The target was a subtilisin inhibitor domain-containing protein from Phascolomyces articulosus.

Target sequence: MKYYLALSLFMAAGIVNASSSNVTIPAQTNIEISVVENLIIYEWQLICYQHSESGGTHPEGKEACSEISQLQVSLGDAIEKAEPSGICPTIVRPANLTIDGIVGGKETLFTEEYTNSCYLKNTMSGAELPSLVPFNEDGTYNTGKSE

Starting minibinder: VSEDEKWIREEYIFYDDDGNEIPVTLLRRKGGPPINARKAARYGRILLKRTRREKRRLRRLLRR

Backbone model:
């Protein structure tokens, strides 16, 4: 029966290319993002669903998920190759970023130390991931807006 | 709708090479996954590296 072969909910089945029309994988990005700076550990969880829907604890999850979905290389490569997008003070107050989990179905563990949080922020922006590590306008880490 | 407490502050004690306590604050959202042994080990390595760096700096200042 050719008609029910097309019964994927919007493409109708098909043996035909249903996979190409349905490239979004639900909950295929599920990562923990942490920053250790000074004696404080900040943790966020980001879960990305279809159509840039987000879950977890991340305060800017939709933006972060959208940015991840637009990457043309792995998350680690994008960050590792990025140039900071601006000027930072040279004060040494190390910020250690870790990203651990699944990105687009692939296991990911990325860890890098930055001279300070300005370098961290500007590197994320240079990687086209300005929302991945969420900052407030005053440069502090965004731990939630309702407080 | 939101509740009043969205972030929880957890206190942990990590130990350096000499057994000294490193008190650390973890900030995470209520309902997020709790710390596990893998994360504790990773954070411990980062904190230990920082502590070793500070001890070397302090030793140099005190020797002068």
């Amino acid at each position: 029966m050719k008609y029910y072969l097309a019964l994927s909910l919007f493409m109708a089945a098909g043996i035909v290319n249903a996979s190409s029309s349905n490239v979004t994988i639900p909950a295929q990005t599920n990562i923990e993002i942490s920053v250790v700076e000074n004696l404080i550990i900040y943790e966020w969880q980001l879960i990305c669903y279809q159509h840039s829907e987000s879950g977890g604890t991340h305060p800017e999850g939709k933006e972060a998920c959208s940015e991840i979905s637009q990457l043309q290389v792995s998350l680690g490569d994008a960050i590792e190759k990025a140039e900071p997008s601006g000027i930072c003070p040279t004060i040494v107050r190390p910020a250690n970023l870790t990203i651990d989990g699944i990105v687009g179905g692939k296991e990911t563990l990325f860890t890098e130390e930055y001279t300070n949080s300005c370098y961290l922020k500007n590197t994320m922006s240079g990687a086209e991931l300005p929302s991945l590590v969420p900052f407030n306008e005053d440069g502090t880490y965004n731990t939630g807006k309702s407080e | 709708v939101s509740e009043d407490e969205k972030w929880i502050r957890e206190e942990y004690i990590f130990y350096d090479d000499d057994g000294n306590e490193i008190p650390v604050t973890l900030l995470r959202r209520k309902g997020g996954p709790p710390i596990n042994a893998r994360k504790a080990a990773r954070y411990g390595r980062i904190l230990l590296k920082r502590t070793r760096r500070e001890k070397r700096r302090l030793r140099r200042l005190l020797r002068r």

All structures and outcomes here were predicted by computer, not measured in the lab.

The first variant changed the binder's leucine 27 to phenylalanine and tyrosine 43 to histidine, and it scored far below the starting design. Leu27, on the binder's second strand, had rested against the target's Ile40 and Tyr42 while its backbone hydrogen bonded to Ile41 and Glu43. The binder's Tyr43, on the helix, had covered the target's Ser34, Val36, Ile41 and Glu43 and hydrogen bonded to that glutamate. The variant could not be placed on the target with confidence. Phenylalanine may have crowded the paired strands, or histidine may have been too short and polar to replace tyrosine, but the two effects could not be separated.

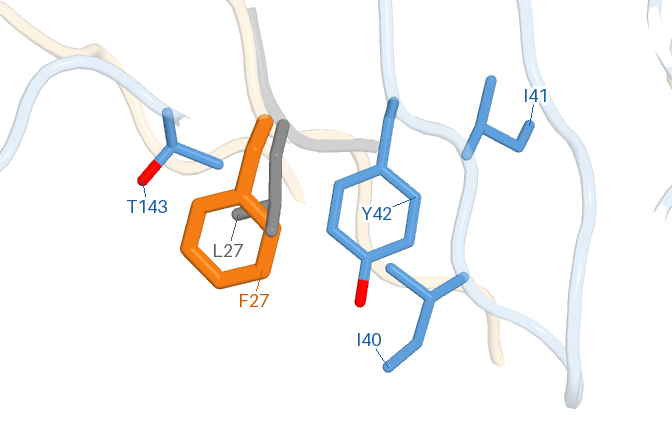
Leucine 27 to phenylalanine near the target's Ile40, Ile41, Tyr42 and Thr143, with the old side chain gray, the new one orange and target residues blue. Each close-up shows one of several predicted models, with close polar atoms joined by dashes; the text counts only contacts that most of the models share.

Changing tryptophan 7 to tyrosine and leucine 27 to isoleucine gave a variant that scored above the starting design. On the binder's first strand, Trp7 had lain against the target's Trp44, Thr143 and Gly144, with a hydrogen bond to the Thr143 backbone. In a shifted pose, Tyr7 stayed against Thr143 and Gly144 but bonded to the backbone of the target's Thr57 instead. Ile27 kept the leucine's contacts and also reached Thr143. Tyrosine offers a hydroxyl at the tip of its ring, and beta-branched isoleucine suits a strand, so either could have helped. Both were carried forward, making this the parent for further changes.

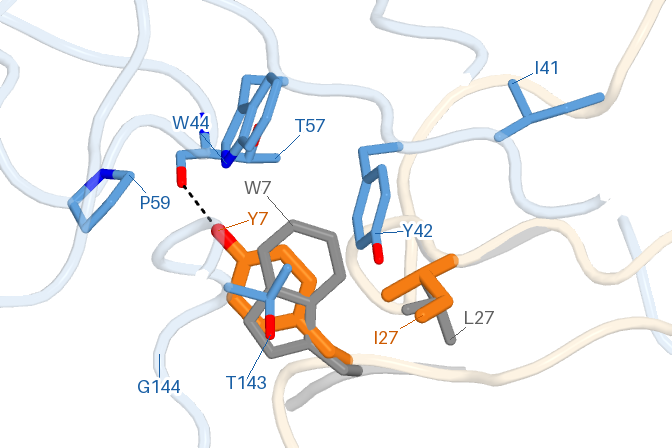
Tryptophan 7 to tyrosine and leucine 27 to isoleucine, with the old binder overlaid on the new pose, near the target's Tyr42, Trp44, Thr57, Thr143 and Gly144.

Proline 33 to leucine, together with threonine 51 to valine, was inferior to the parent by the score. Loop position 33 only grazed the target before and after, and helix position 51 had no lasting contact. The pose moved, however. The binder's Lys49 lost its salt bridge to the target's Glu113, and its Arg50 traded its earlier contacts with the target's Asn38 for hydrogen bonds to the backbones of Val36 and Asn38. Removing a rigid proline may have let the helix settle differently, though the valine could also have contributed.

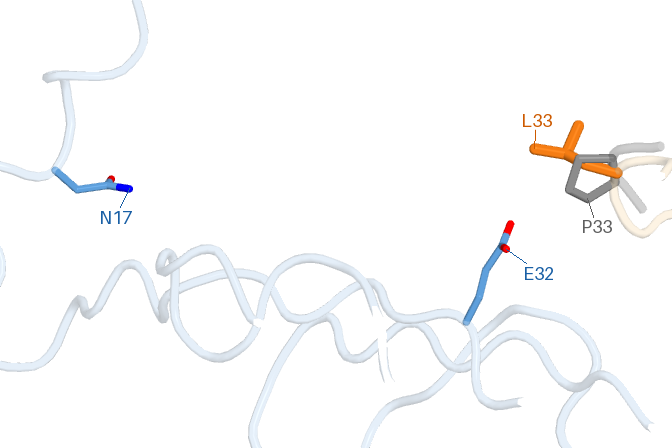
Proline 33 to leucine, shown with the target's Asn17 and Glu32.

With aspartate 4 changed to serine and isoleucine 8 to valine, the design scored below the parent. Neither position, one in the opening loop and one on the first strand, touched the target consistently in either form. The pose shifted, but the contacts offered no explanation for the drop.

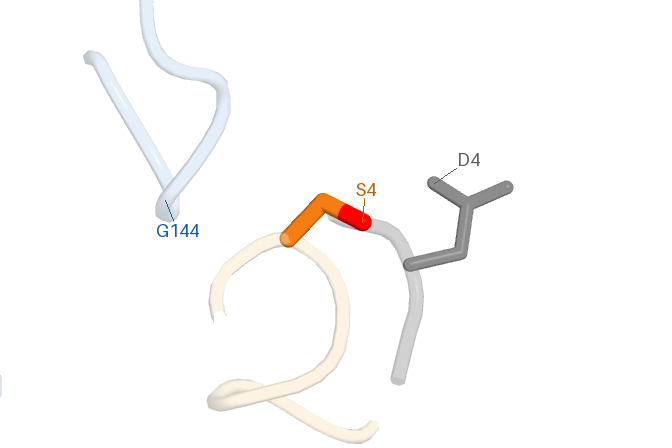
Aspartate 4 to serine near the target's Gly144, with the old binder overlaid on the new pose.

Tyrosine 12 to phenylalanine, on the first strand, scored below the parent. The tyrosine had only brushed the target's Leu7, whereas the phenylalanine lay against the target's Ile41. As the pose moved, the binder's Ile22 and Leu47 met the target's Leu39, and its Lys39 settled against Glu32. Added hydrophobic contact was therefore not enough, and the contacts did not reveal why losing the hydroxyl was costly.

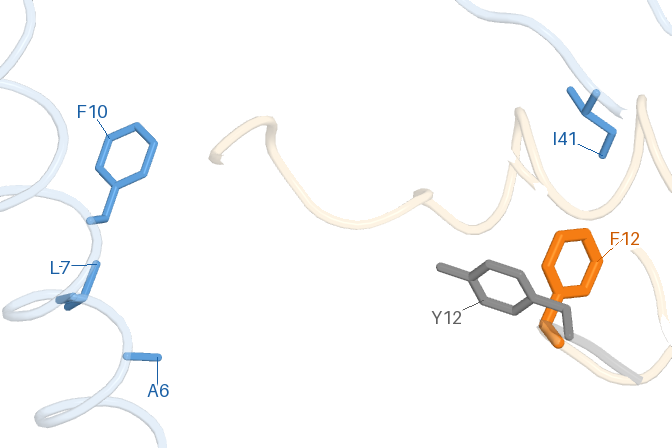
Tyrosine 12 to phenylalanine among the target's Ala6, Leu7, Phe10 and Ile41.

The next variant paired glutamate 10 to arginine with arginine 42 to asparagine and was inferior by the score. Strand position 10 made no regular contact either way. On the helix, Arg42 had leaned on the target's Thr98 and formed a salt bridge with Asp100, while the short, neutral asparagine only hydrogen bonded to Thr98. The binder's Tyr7 also lost its bond to the target's Thr57 as the pose shifted. New contacts, including a salt bridge from the binder's Arg28 to the target's Glu43, did not compensate. The missing charge pair at 42 was a plausible cause, although this variant did not isolate it.

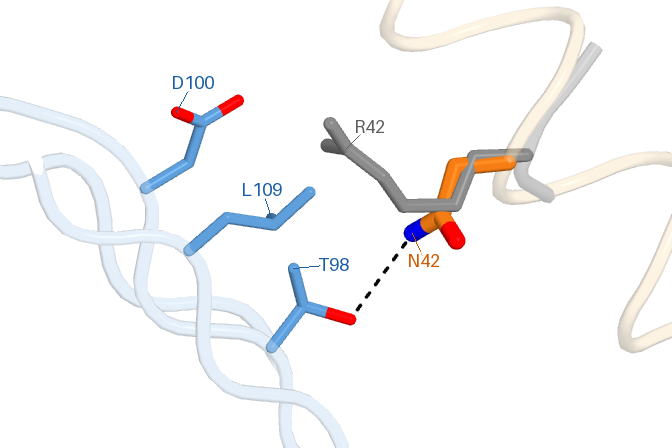
Arginine 42 to asparagine opposite the target's Thr98, Asp100 and Leu109.

Aspartate 4 to glutamate plus leucine 26 to histidine scored below the parent. Position 4 still had no stable contact. On the second strand, Leu26 had sat against the target's Ile41 and Glu43, and in a shifted pose histidine kept both contacts and added a hydrogen bond to Glu43. A polar ring may be a poorer neighbor for Ile41 than leucine, even with that bond, but the substitution at position 4 could not be ruled out.

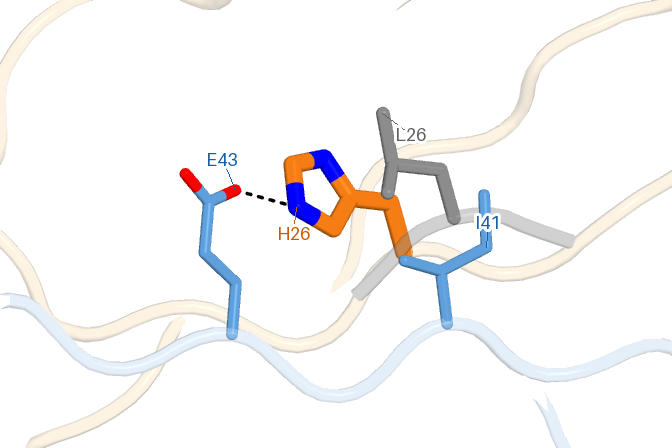
Leucine 26 to histidine beside the target's Ile41 and Glu43.

When glutamate 11 went to valine and alanine 40 to tyrosine, the variant scored far below the parent. Glu11, on the first strand, had made no persistent contact, and Ala40, on the helix, had touched the target's Leu5. No reliable pose emerged for the variant. Position 40 lies between the binder's Lys39 and Tyr43, both on the contact face, so a large ring may have lacked room there. That remained an inference, since the valine came with it.

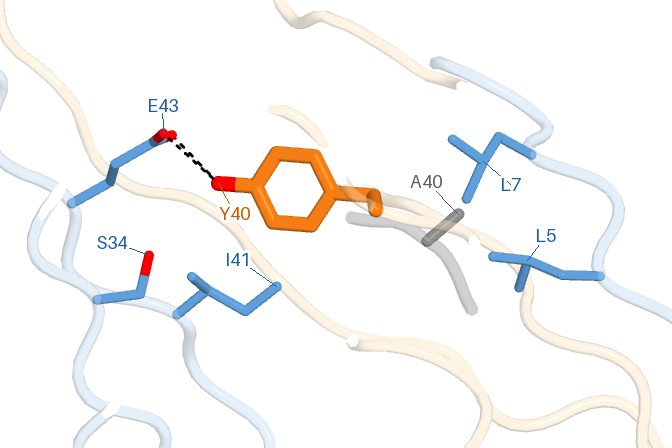
Alanine 40 to tyrosine near the target's Leu5, Leu7, Ser34, Ile41 and Glu43.

By the score, proline 34 to methionine was inferior to the parent. Neither residue at this loop position held on to the target. Yet the pose changed much as it had when the neighboring proline was replaced: the binder's Lys49 lost the target's Glu113, and its Arg50 turned to the backbones of the target's Val36 and Asn38. This single substitution suggested that a stiff loop helps position the helix that follows it.

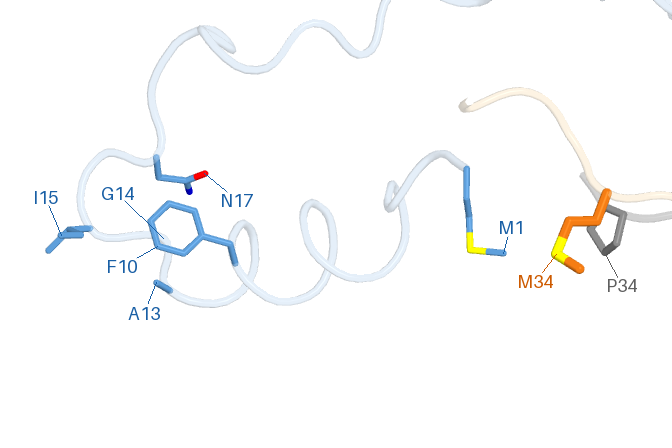
Proline 34 to methionine, shown with the target's Phe10, Ala13, Gly14, Ile15 and Asn17.

Leucine 48 to methionine, on the helix, scored about level with the parent, which was retained. The leucine's contact with the target's Tyr3 disappeared, while the binder's Arg42 fitted more closely against the target's Asp100 in a shifted pose. The Tyr3 contact seemed dispensable, at least with another hydrophobic residue of similar size in place.

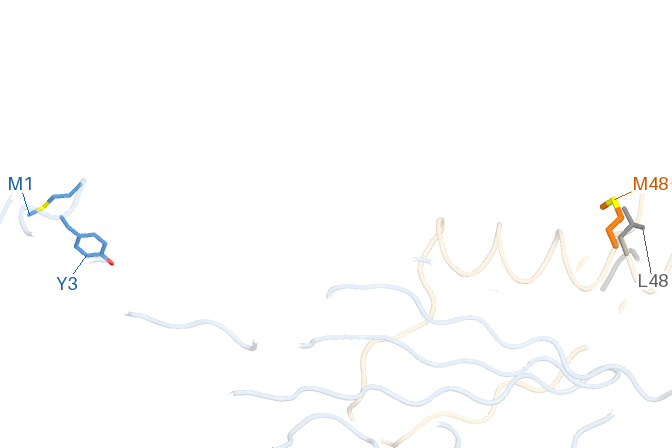
Leucine 48 to methionine near the target's Met1 and Tyr3.

Arginine 42 to leucine, made alone, scored below the parent. Leucine still rested on the target's Thr98 but could not form the salt bridge to Asp100, and the pose moved. A polar and a hydrophobic replacement had now both lost that bridge in poorer designs, which pointed to the positive charge as the useful feature.

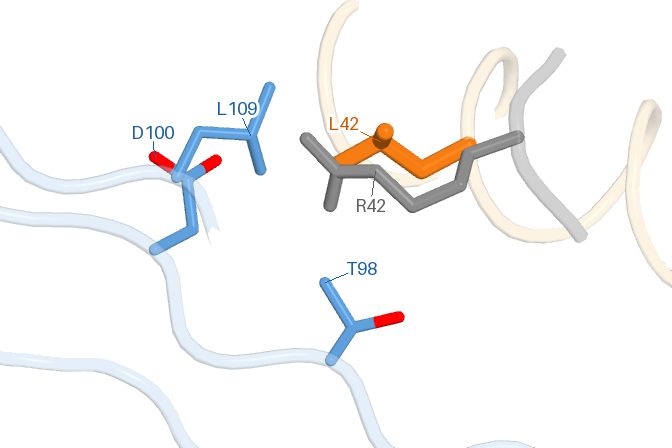
Arginine 42 to leucine opposite the target's Thr98, Asp100 and Leu109.

Arginine 28 to lysine, on the second strand, was superior to the parent by the score. The arginine had pressed against the target's Glu43, which the lysine hardly reached. With the shift in pose, the binder's Lys39 settled against the target's Glu32, and its Arg29 left the target's Thr57 and was found at Gln45. Lysine keeps the charge with a smaller end group, which may have eased crowding around Glu43. The Lys39 contact was not a sufficient explanation, having also appeared in poorer variants. This design became the parent.

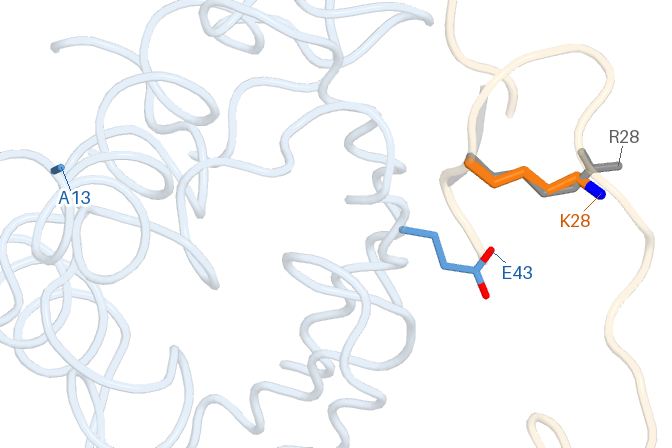
Arginine 28 to lysine, shown with the target's Ala13 and Glu43.

A variant carrying glutamate 11 to histidine and arginine 50 to leucine scored below that parent. Position 11 stayed out of regular contact. On the helix, Arg50 had lain against the target's Asn38, whereas leucine touched Pro94 instead. The binder's Lys49 gained a hydrogen bond to the target's Asn96, and its Arg29 returned to Thr57. A long polar side chain may suit the Asn38 loop better, but the histidine could share responsibility.

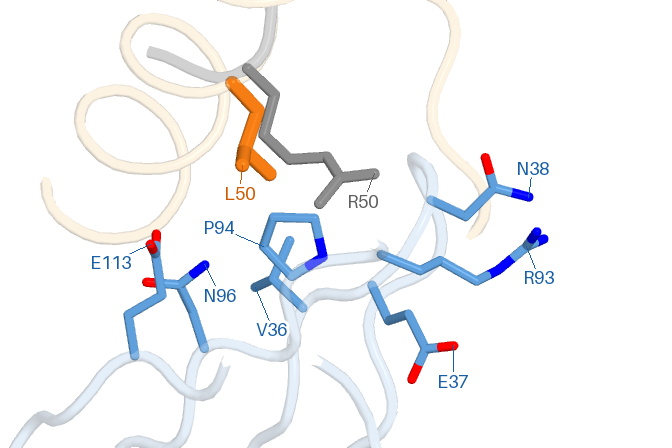
Arginine 50 to leucine among the target's Val36, Asn38, Pro94, Asn96 and Glu113.

Changing proline 23 to leucine, on the second strand, gave a design inferior by the score. Both residues merely skimmed the target's Leu39. Once more, though, the pose shifted, the binder's Arg50 moved onto the target's Val36, and its Lys49 lost the salt bridge to Glu113. This proline, too, probably mattered by shaping the binder.

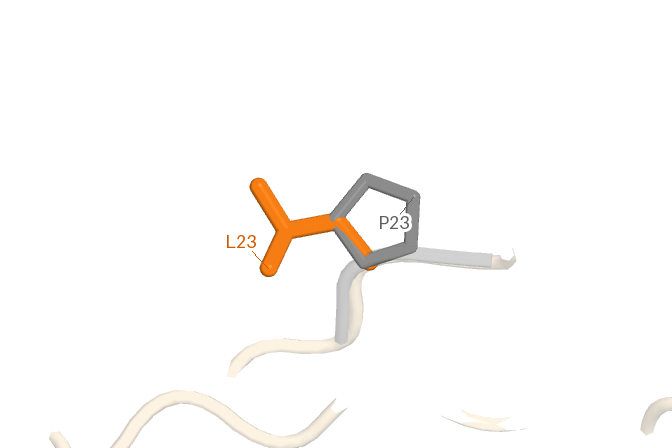
Proline 23 to leucine, with no target residue near enough to be drawn.

Arginine 29 to lysine scored below the parent. At this second-strand position, arginine had lain along the target's Gln45 and hydrogen bonded to it. Lysine touched the target's Thr57 instead, and the binder's Tyr7 gained a further hydrogen bond to that threonine. Since the charge was unchanged, arginine's reach and its several hydrogen bond donors were the likely advantage.

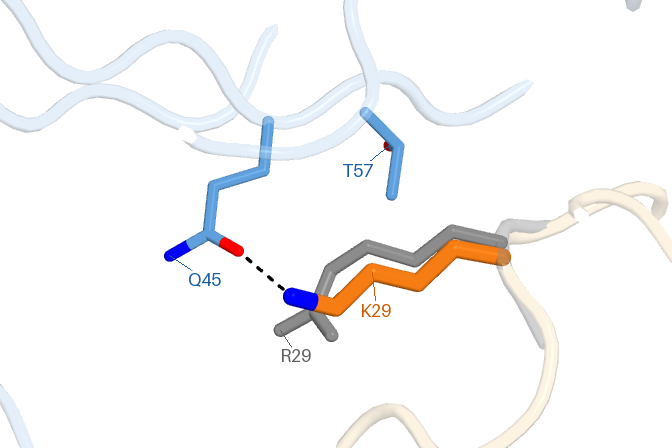
Arginine 29 to lysine with the target's Gln45 and Thr57.

Aspartate 4 to serine and isoleucine 8 to valine, this time in the parent carrying Lys28, scored roughly the same as that parent and were not kept. Again neither position engaged the target consistently. The earlier penalty for this pair may have depended on the background or reflected variation between predictions.

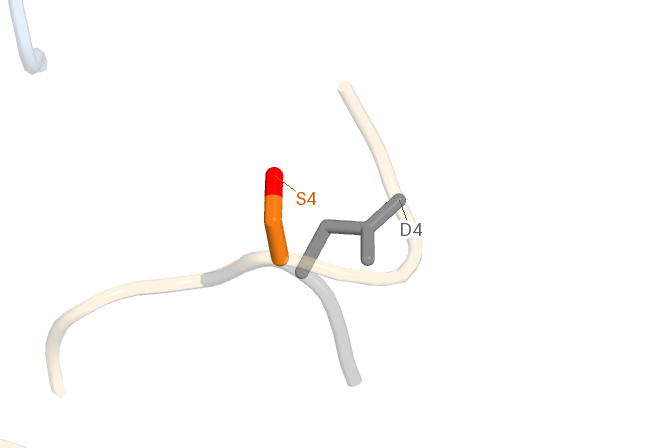
Aspartate 4 to serine, with the old binder overlaid on the new pose and no target residue near enough to be drawn.

The best design overall combined tryptophan 7 to tyrosine, leucine 27 to isoleucine and arginine 28 to lysine. It scored far above the starting design, and its interface was predicted with confidence.

Final minibinder: VSEDEKYIREEYIFYDDDGNEIPVTLIKRKGGPPINARKAARYGRILLKRTRREKRRLRRLLRR

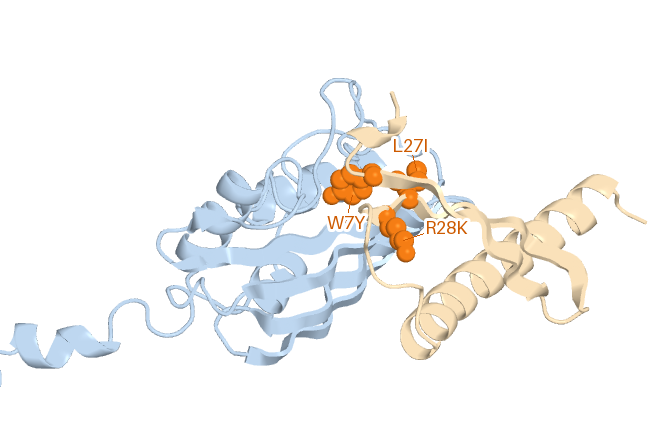
The whole final complex, with the target pale blue, the binder pale orange and the side chains that differ from the start as orange spheres.

For this target, the predictions favored a binder strand whose backbone, at positions 25 and 27, paired with the target's Leu39, Ile41 and Glu43. Aliphatic side chains suited that strand, with the binder's Val24 and Leu26 against the target's Ile41 and its Ile27 against Ile40, Tyr42 and Thr143. Two binder tyrosines flanked this core: Tyr7 lay against the target's Trp44, Thr143 and Gly144 and bonded to Thr57, while Tyr43 covered Ser34, Val36 and Ile41 and bonded to Glu43. The binder's Ile46 added a hydrophobic contact with the target's Val36.

The target's acidic residues were best met by positive charges along the binder's helix, with Lys39 facing Glu32 and Glu43, Arg38 and Arg42 facing Asp100, and Lys49 and Arg53 facing Glu113. Lysine was preferred at binder position 28, but arginine at 29, opposite the target's Gln45, and the best design kept Arg50 against the target's Asn38. The predictions disfavored removing the charge at binder position 42, the hydroxyl of Tyr12 or the prolines at 23 and 34. On the weaker evidence of paired substitutions, they also argued against replacing Pro33, placing bulky rings at 27 or 40, and putting histidine at 26 or 43.